Target: DUF448 domain-containing protein from Auritidibacter.

Target sequence: MGSRLPVRTCIGCRAQQETPNLVRCACDMTADTRFVVVDWQRKLPGRGAWIHPNTQCVRRAVKSGAFHRAFRTRVNAESLRAVEAEFSKVLGELNQGQESGSKI

Starting nanobody (VHH), numbered sequentially along the chain: QVQLQESGGGLVQPGGSLRLSCAASGSISRIISMGWYRQTPGNQRELVATINLAGNTDYADSLKGRFTISRENAENTVYLQMNSLKPEDTAIYYCKYHLIRRNEPGKDYWGQGTQVTVSS

This is the structural model for those sequences.
Amino acid sequence: MGSRLPVRTCIGCRAQQETPNLVRCACDMTADTRFVVVDWQRKLPGRGAWIHPNTQCVRRAVKSGAFHRAFRTRVNAESLRAVEAEFSKVLGELNQGQESGSKI
Amino acid sequence: QVQLQESGGGLVQPGGSLRLSCAASGSISRIISMGWYRQTPGNQRELVATINLAGNTDYADSLKGRFTISRENAENTVYLQMNSLKPEDTAIYYCKYHLIRRNEPGKDYWGQGTQVTVSS
């Protein structure tokens, strides 16, 4: 029981995964902007949406309206593009130091 | 081709400490998470601890406070500091890395295991 990780469903591809293999996204429901942000530290309050950190799953989630459903509100479209860009950038930059820390 | 090399296991007395390490080498793509699991004879491999690319940690409830997972990104290495060891911590400890490429599903890679024995 306590030796098993929580399992979440990726809102992009609908696959179930242990939480370390997904990334949490949160929406600031206290702001009129309804921005979706990547919650890397799992510290942001409120409802979360879990997704594979790749562009395919983000694009599927955007096209299917999954972020709107997960947060039960119409979320800011520009912020969803920013989430996709953040995954692309972070994945490239964290490419195991073999590509060196000079990559920006 | 990814290779995981575990080290740091061995024999220790109850109350003692060990530090396990696991270094990844080869064609390392994106590491999404790293973790430690353990297995005793006749039982399934069980979670010990995980750490994700953002530094979030997860521990098996019974081990929290005694074990600490950490990582060294520049070396593609994950560590497990085990304190206050008990005979029931005796097991083979395996490291696991979950790697992902840009447009492909993630894949798990496992180490060969390192024995930890806690006995007087």
């Amino acid at each position: 029981m306590g030796s098993r990780l929580p399992v979440r469903t990726c809102i992009g591809c609908r696959a179930q995964q242990e939480t370390p293999n997904l990334v949490r996204c949160a929406c600031d429901m206290t702001a009129d902007t309804r921005f979706v942000v990547v919650d890397w530290q799992r510290k942001l309050p409120g409802r979360g949406a879990w997704i594979h950190p790749n562009t395919q799953c983000v694009r599927r989630a955007v096209k299917s309206g999954a972020f709107h459903r997960a947060f039960r509100t119409r979320v800011n479209a520009e912020s969803l593009r920013a989430v996709e860009a953040e995954f692309s950038k972070v994945l490239g930059e964290l490419n195991q130091g073999q590509e060196s820390g000079s990559k920006i | 081709q990814v290779q995981l090399q575990e080290s740091g296991g061995g024999l220790v007395q109850p109350g003692g400490s060990l530090r396990l390490s696991c270094a990844a080498s080869g064609s390392i793509s994106r590491i999404i998470s790293m973790g430690w699991y353990r297995q005793t004879p006749g039982n399934q491999r069980e979670l010990v601890a995980t750490i994700n690319l953002a530094g979030n940690t997860d521990y098996a409830d019974s081990l929290k406070g005694r074990f600490t997972i950490s990582r060294e990104n520049a070396e593609n290495t994950v560590y497990l500091q085990m304190n206050s060891l008990k005979p029931e911590d005796t097991a083979i400890y395996y490291c696991k890395y979950h790697l992902i490429r840009r447009n492909e599903p993630g894949k798990d890679y496992w180490g060969q295991g390192t024995q930890v024995t806690v006995s007087s």

All structures and binding effects described here are computed predictions, and none has been measured.

## Variant 1: CDR2 and CDR3

The triple mutation A54->P + R102->E + N103->D is predicted to boost affinity for the target. Binder P54 still rests against target W40 but lacks alanine's backbone hydrogen bond to target Q41. In CDR3, R102 only grazed the target, whereas E102 lies against target L91, and neighboring R101 gains a backbone hydrogen bond to target N54. Binder 103 stays peripheral. A better-seated CDR3 may explain the gain, though no mutation is isolated. This becomes the running best.

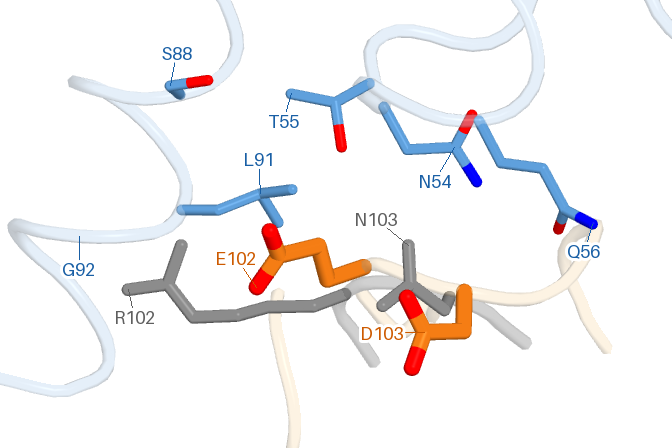
R102->E and N103->D near target N54, Q56 and L91, with old side chains gray, new ones orange and target residues blue. The close-ups each come from a single predicted structure, whose polar contacts are dashed; the text goes by what most predictions agree on, which may be fewer bonds.

## Variant 2: CDR3

What R101->K + P105->Q + G106->L produces is much weaker predicted binding, with no reliable placement on the target. Binder R101 bonded to target N54 through the backbone, while P105 and G106 only brushed target H52. Proline and glycine often set a loop's shape, so replacing both may distort CDR3. The mutations are dropped.

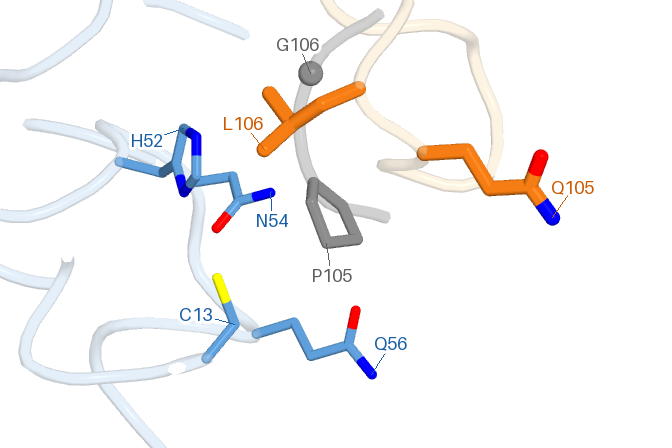
P105->Q and G106->L overlaid on the earlier pose, near target C13, H52 and Q56.

## Variant 3: CDR2 and CDR3

In the event of L53->F + P54->G + E102->R, affinity will probably decrease sharply. The complex cannot be modelled with confidence. Binder L53 and P54 both leaned on target W40, and E102 on target L91. Glycine may loosen CDR2 and arginine may undo the L91 contact, but the blame cannot be assigned to any one mutation. None is kept.

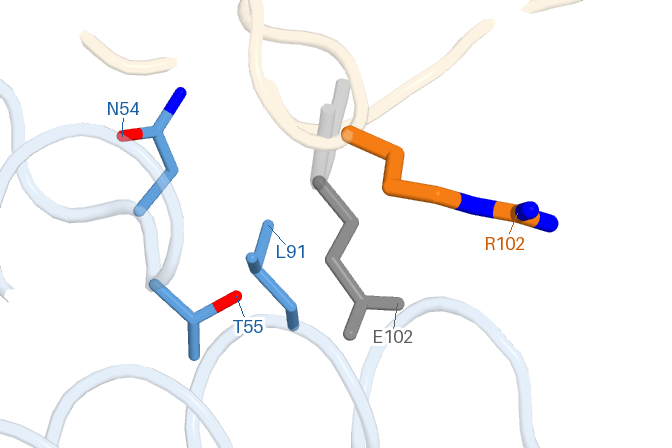
E102->R overlaid on the earlier pose, near target N54, T55 and L91.

## Variant 4: position 98

H98->T weakens predicted binding to the target. This CDR3 residue touches target N21 as either histidine or threonine, so the contacts alone do not explain the loss. The flat histidine ring may cover the asparagine better than a short, branched side chain can. H98 stays.

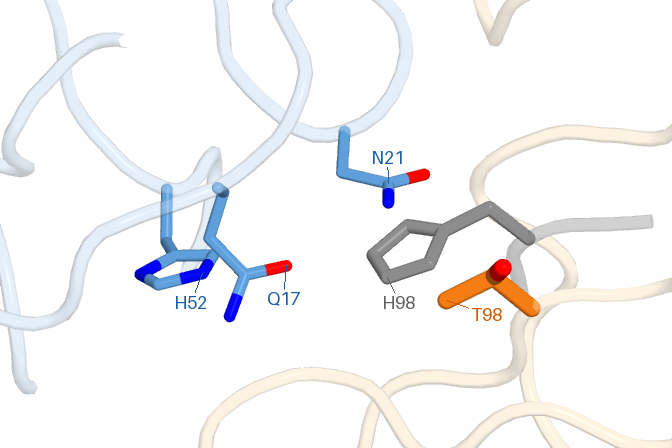
H98->T beside target Q17, N21 and H52.

## Variant 5: position 98

For the H98->K variant, predicted binding shows a large loss relative to the running best. No dependable binding arrangement emerges. Lysine puts a flexible, positively charged chain where the ring met neutral target N21. Together with the threonine result, this suggests that the site prefers histidine's shape, and H98 is retained.

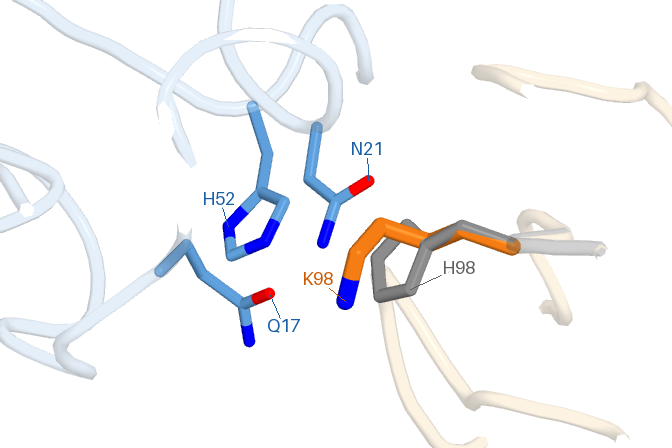
H98->K overlaid on the earlier pose, near target Q17, N21 and H52.

## Variant 6: position 53

If you make L53->G in this binder, predicted binding goes down steeply. The leucine in CDR2 sat against target W40, and without it the nanobody finds no convincing position. Glycine leaves no side chain to cover the tryptophan and adds backbone flexibility, so hydrophobic bulk here appears important. The mutation is discarded.

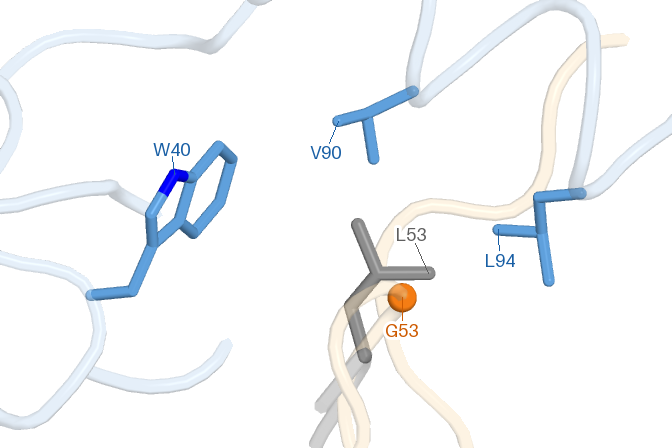
L53->G beside target W40, V90 and L94.

## Variant 7: CDR1 and CDR3

The double mutation R30->I + R101->S is predicted to boost affinity. In CDR1, I30 keeps arginine's contacts with target L91 and L94 and also reaches N95 on the same helix, while binder I31 settles against target Q98. Isoleucine plausibly suits this leucine-rich surface better than a charged residue does. Binder S101 preserves the backbone hydrogen bond to target N54, which evidently needs no arginine. The pair, not tested separately, enters the running best.

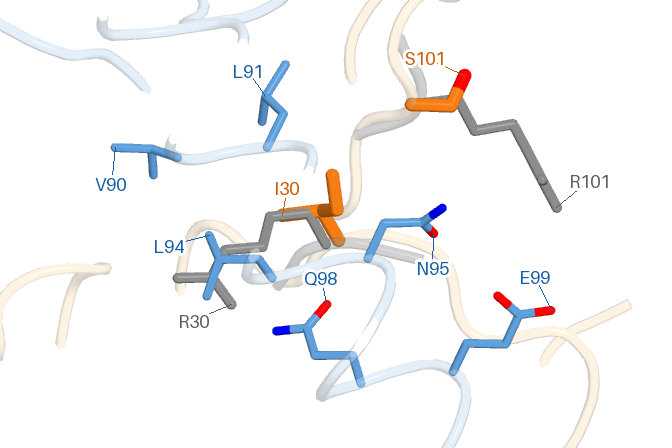
R30->I and R101->S, shown with target L91, L94, N95 and Q98.

## Variant 8: CDR3

What I100->A + S101->M + G106->K produces is far weaker predicted binding. No trustworthy complex is obtained. Binder I100 lay against target P53 and N54, S101 bonded to N54, and G106 skimmed target H52. Lost hydrophobic contact at 100 or added bulk at 101 or 106 could each be responsible. All three are set aside.

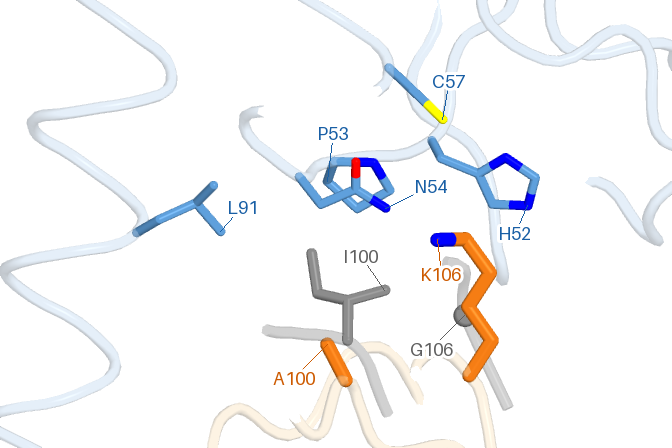
I100->A and G106->K near target H52, P53 and N54.

## Variant 9: position 50

In the event of T50->L, affinity will probably decrease. Leucine touches target L5 and P20, as threonine did at this CDR2 position, but the losses come elsewhere. Binder framework residue L47 gives up its backbone-to-backbone hydrogen bond with target S3, and binder I31 lets go of target Q98. The larger side chain may push the partners slightly out of register. T50 stays.

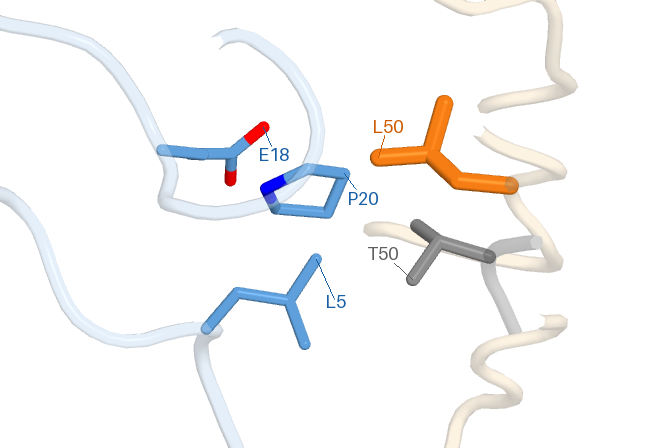
T50->L beside target L5, E18 and P20.

## Variant 10: position 100

I100->V weakens predicted binding. Isoleucine in CDR3 reached target P53 and N54, whereas valine holds no consistent contact with the target. The two share their branching and hydrophobic character, so the missing carbon probably leaves the side chain too short. I100 is kept.

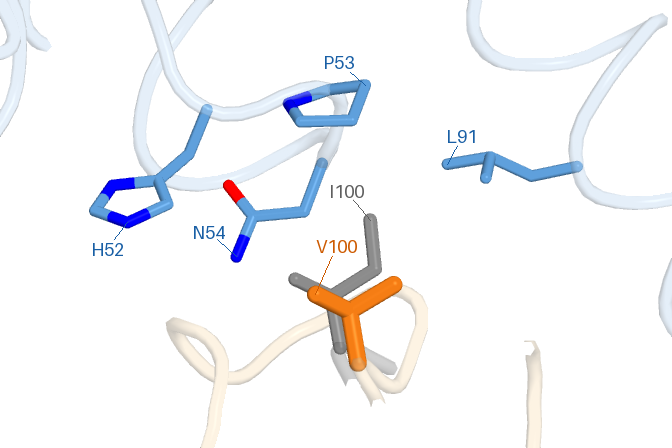
I100->V near target H52, P53 and N54.

## Variant 11: position 106

Predicted binding for the G106->D variant is a heavy loss relative to the running best. Glycine only brushed target H52, and aspartate does little more, grazing H52 and Q17. Yet the whole nanobody shifts: binder I31, L53 and I100 lose their packing against target Q98, W40 and P53, respectively. A new contact between binder N56 and target R42 does not compensate. Every variant replacing G106 has fared badly, suggesting that CDR3 needs glycine's small size or backbone freedom here, and it stays.

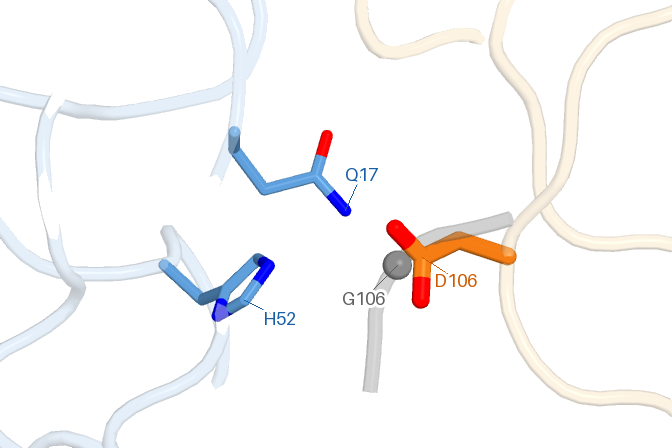
G106->D beside target Q17 and H52.

## Variant 12: all three CDRs

If you make S33->H + D58->E + D103->E, predicted binding goes down sharply, and the binder's placement becomes uncertain. Binder S33 fitted against target P20 and hydrogen-bonded to N21, while D58 touched target L5 and formed a salt bridge with R42. Binder D103 was marginal. Histidine may crowd the serine site, or the longer glutamate may misalign the salt bridge. The set is dropped.

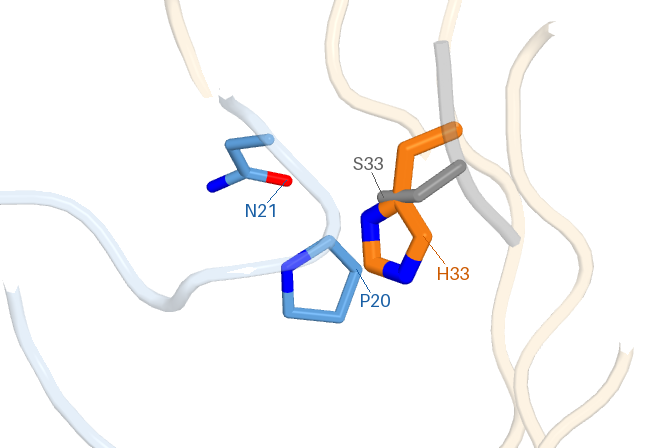
S33->H beside target P20 and N21.

## Variant 13: CDR1

The I31->L + S33->N mutations are predicted to compromise affinity. Binder N33 keeps the hydrogen bond to target N21 and nestles against P20 and N21, and binder N52 gains a hydrogen bond to the backbone of target P20. However, L31 loses both the packing and the backbone hydrogen bond that isoleucine had with target Q98. That makes position 31 the likelier cause, although it is not isolated. Neither mutation is kept.

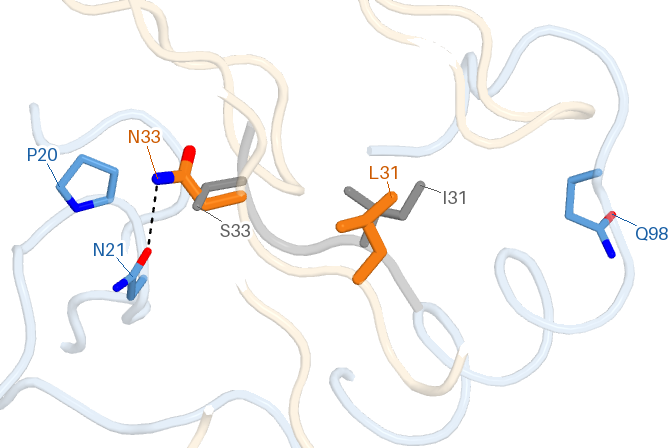
I31->L and S33->N with target P20, N21 and Q98.

## Variant 14: position 103

What D103->L produces is essentially unaltered predicted binding. Aspartate only grazed target Q56, and leucine only grazes Q56 and N54. Binder I31 loses its packing against target Q98, with little apparent cost. Since a charged and a hydrophobic residue do about equally well, this CDR3 position seems to lie at the interface's edge. The running best keeps D103.

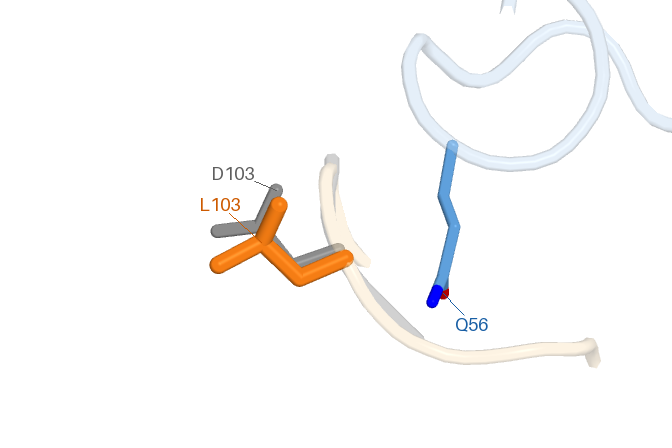
D103->L near target Q56.

## Variant 15: position 33

In the event of S33->D, affinity will probably decrease greatly. No credible bound arrangement remains. Serine offered a small, neutral hydroxyl beside target P20 and N21. Similarly sized asparagine could still dock here, so aspartate's charge is the likely problem: it would shed water with no positive partner in either residue. S33 stays.

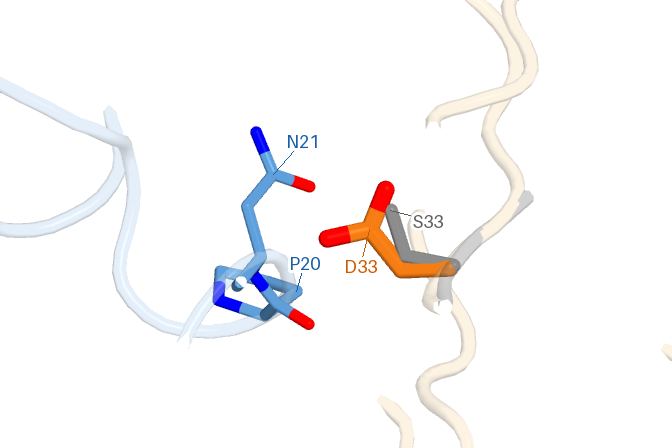
S33->D overlaid on the earlier pose, beside target P20 and N21.

## Variant 16: position 54

P54->A leaves predicted binding about unchanged. Alanine rests on target W40 just as proline does, though binder I32 loses contact with target P53. Either compact residue appears adequate in this part of CDR2, which suggests that the gain in variant 1 came mainly from its CDR3 mutations. P54 is carried forward.

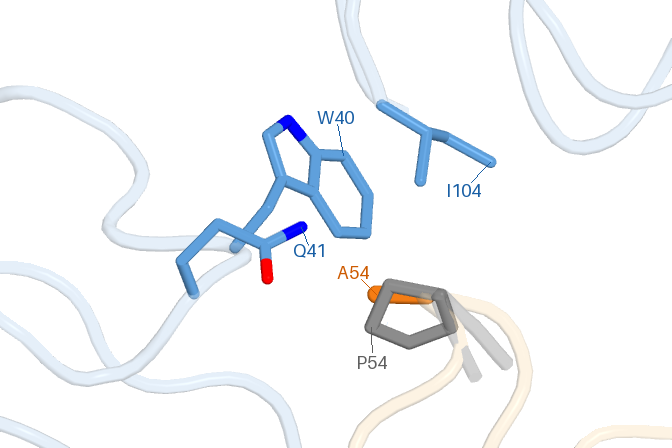
P54->A beside target W40 and Q41.

## Variant 17: CDR1 and CDR2

For I30->V + T50->I + N56->Y, the predicted result is a large loss relative to the running best. Binder V30 keeps target L91 and L94 but no longer reaches N95, and I50 keeps target P20 but loses L5. Binder Y56 leans on target R42 and forfeits asparagine's hydrogen bond to the W40 backbone. The backbone bond between binder L47 and target S3 also disappears, as it did with T50->L, again hinting that position 50 has little spare room. The losses may add up, and none of the mutations is kept.

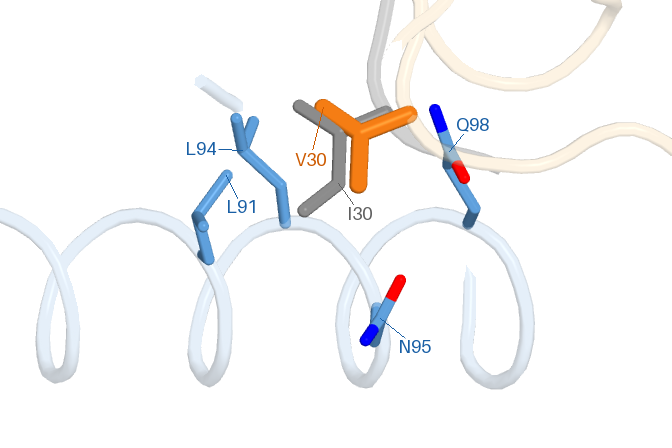
I30->V beside target L91, L94 and N95.

## Variant 18: position 53

If you make L53->F alone, predicted binding goes up markedly. Leucine in the running best touched target W40 and L94, and phenylalanine adds V23 and P53, probably filling this hydrophobic patch more completely. CDR2 engages further: binder N52 hydrogen-bonds to the backbone of target P20, P54 gains a backbone hydrogen bond to target Q41, and N56 packs against Q41. These gains appear to outweigh the contacts lost by binder I30 with target L91, Y37 with target E18, and I100 with target P53.

The same mutation was part of variant 3, whose failure therefore more likely came from its other mutations or the earlier background. Here it is kept.

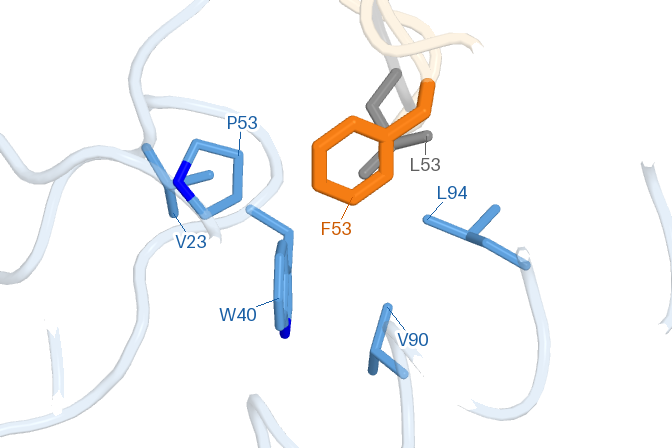
L53->F among target V23, W40, P53 and L94.

## The resulting design

The best design overall is variant 18, carrying R30->I + L53->F + A54->P + R101->S + R102->E + N103->D. It is predicted to bind far better than the starting nanobody, and its interface is modelled with confidence.

Final sequence: QVQLQESGGGLVQPGGSLRLSCAASGSISIIISMGWYRQTPGNQRELVATINFPGNTDYADSLKGRFTISRENAENTVYLQMNSLKPEDTAIYYCKYHLISEDEPGKDYWGQGTQVTVSS

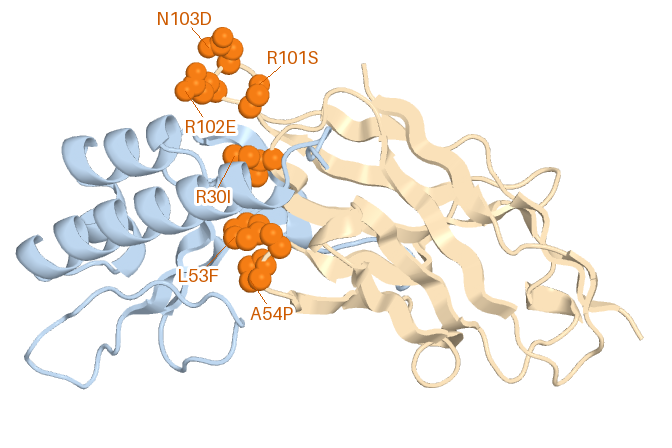
The whole final complex, with the target pale blue, the binder pale orange and side chains that differ from the start as orange spheres.

## What this target wants

The predictions favor hydrophobic coverage of the patch formed by target V23, W40, P53 and L94. Phenylalanine at binder 53 serves best among the residues tried, with proline or alanine beside it at 54. They also favor isoleucine at binder 30 and 31, against target L94, N95 and Q98, although neither was changed alone.

Around target P20 and N21, the preference is for small, neutral serine at binder 33 and histidine at 98. Threonine at binder 50 appears to leave room for the backbone bond between binder L47 and target S3. Further polar anchors in the final model are binder N52 and N56, bonded to the backbone of target P20 and W40, and the salt bridges from binder D58 to target R42 and binder K96 to target E18.

The predictions disfavor stripping the side chain from binder 53, placing aspartate at 33 or lysine at 98, enlarging 50, shortening I100 and replacing G106. Binder 103 looks tolerant, but G106 shows that a residue with hardly any target contact can still matter to the modelled fit.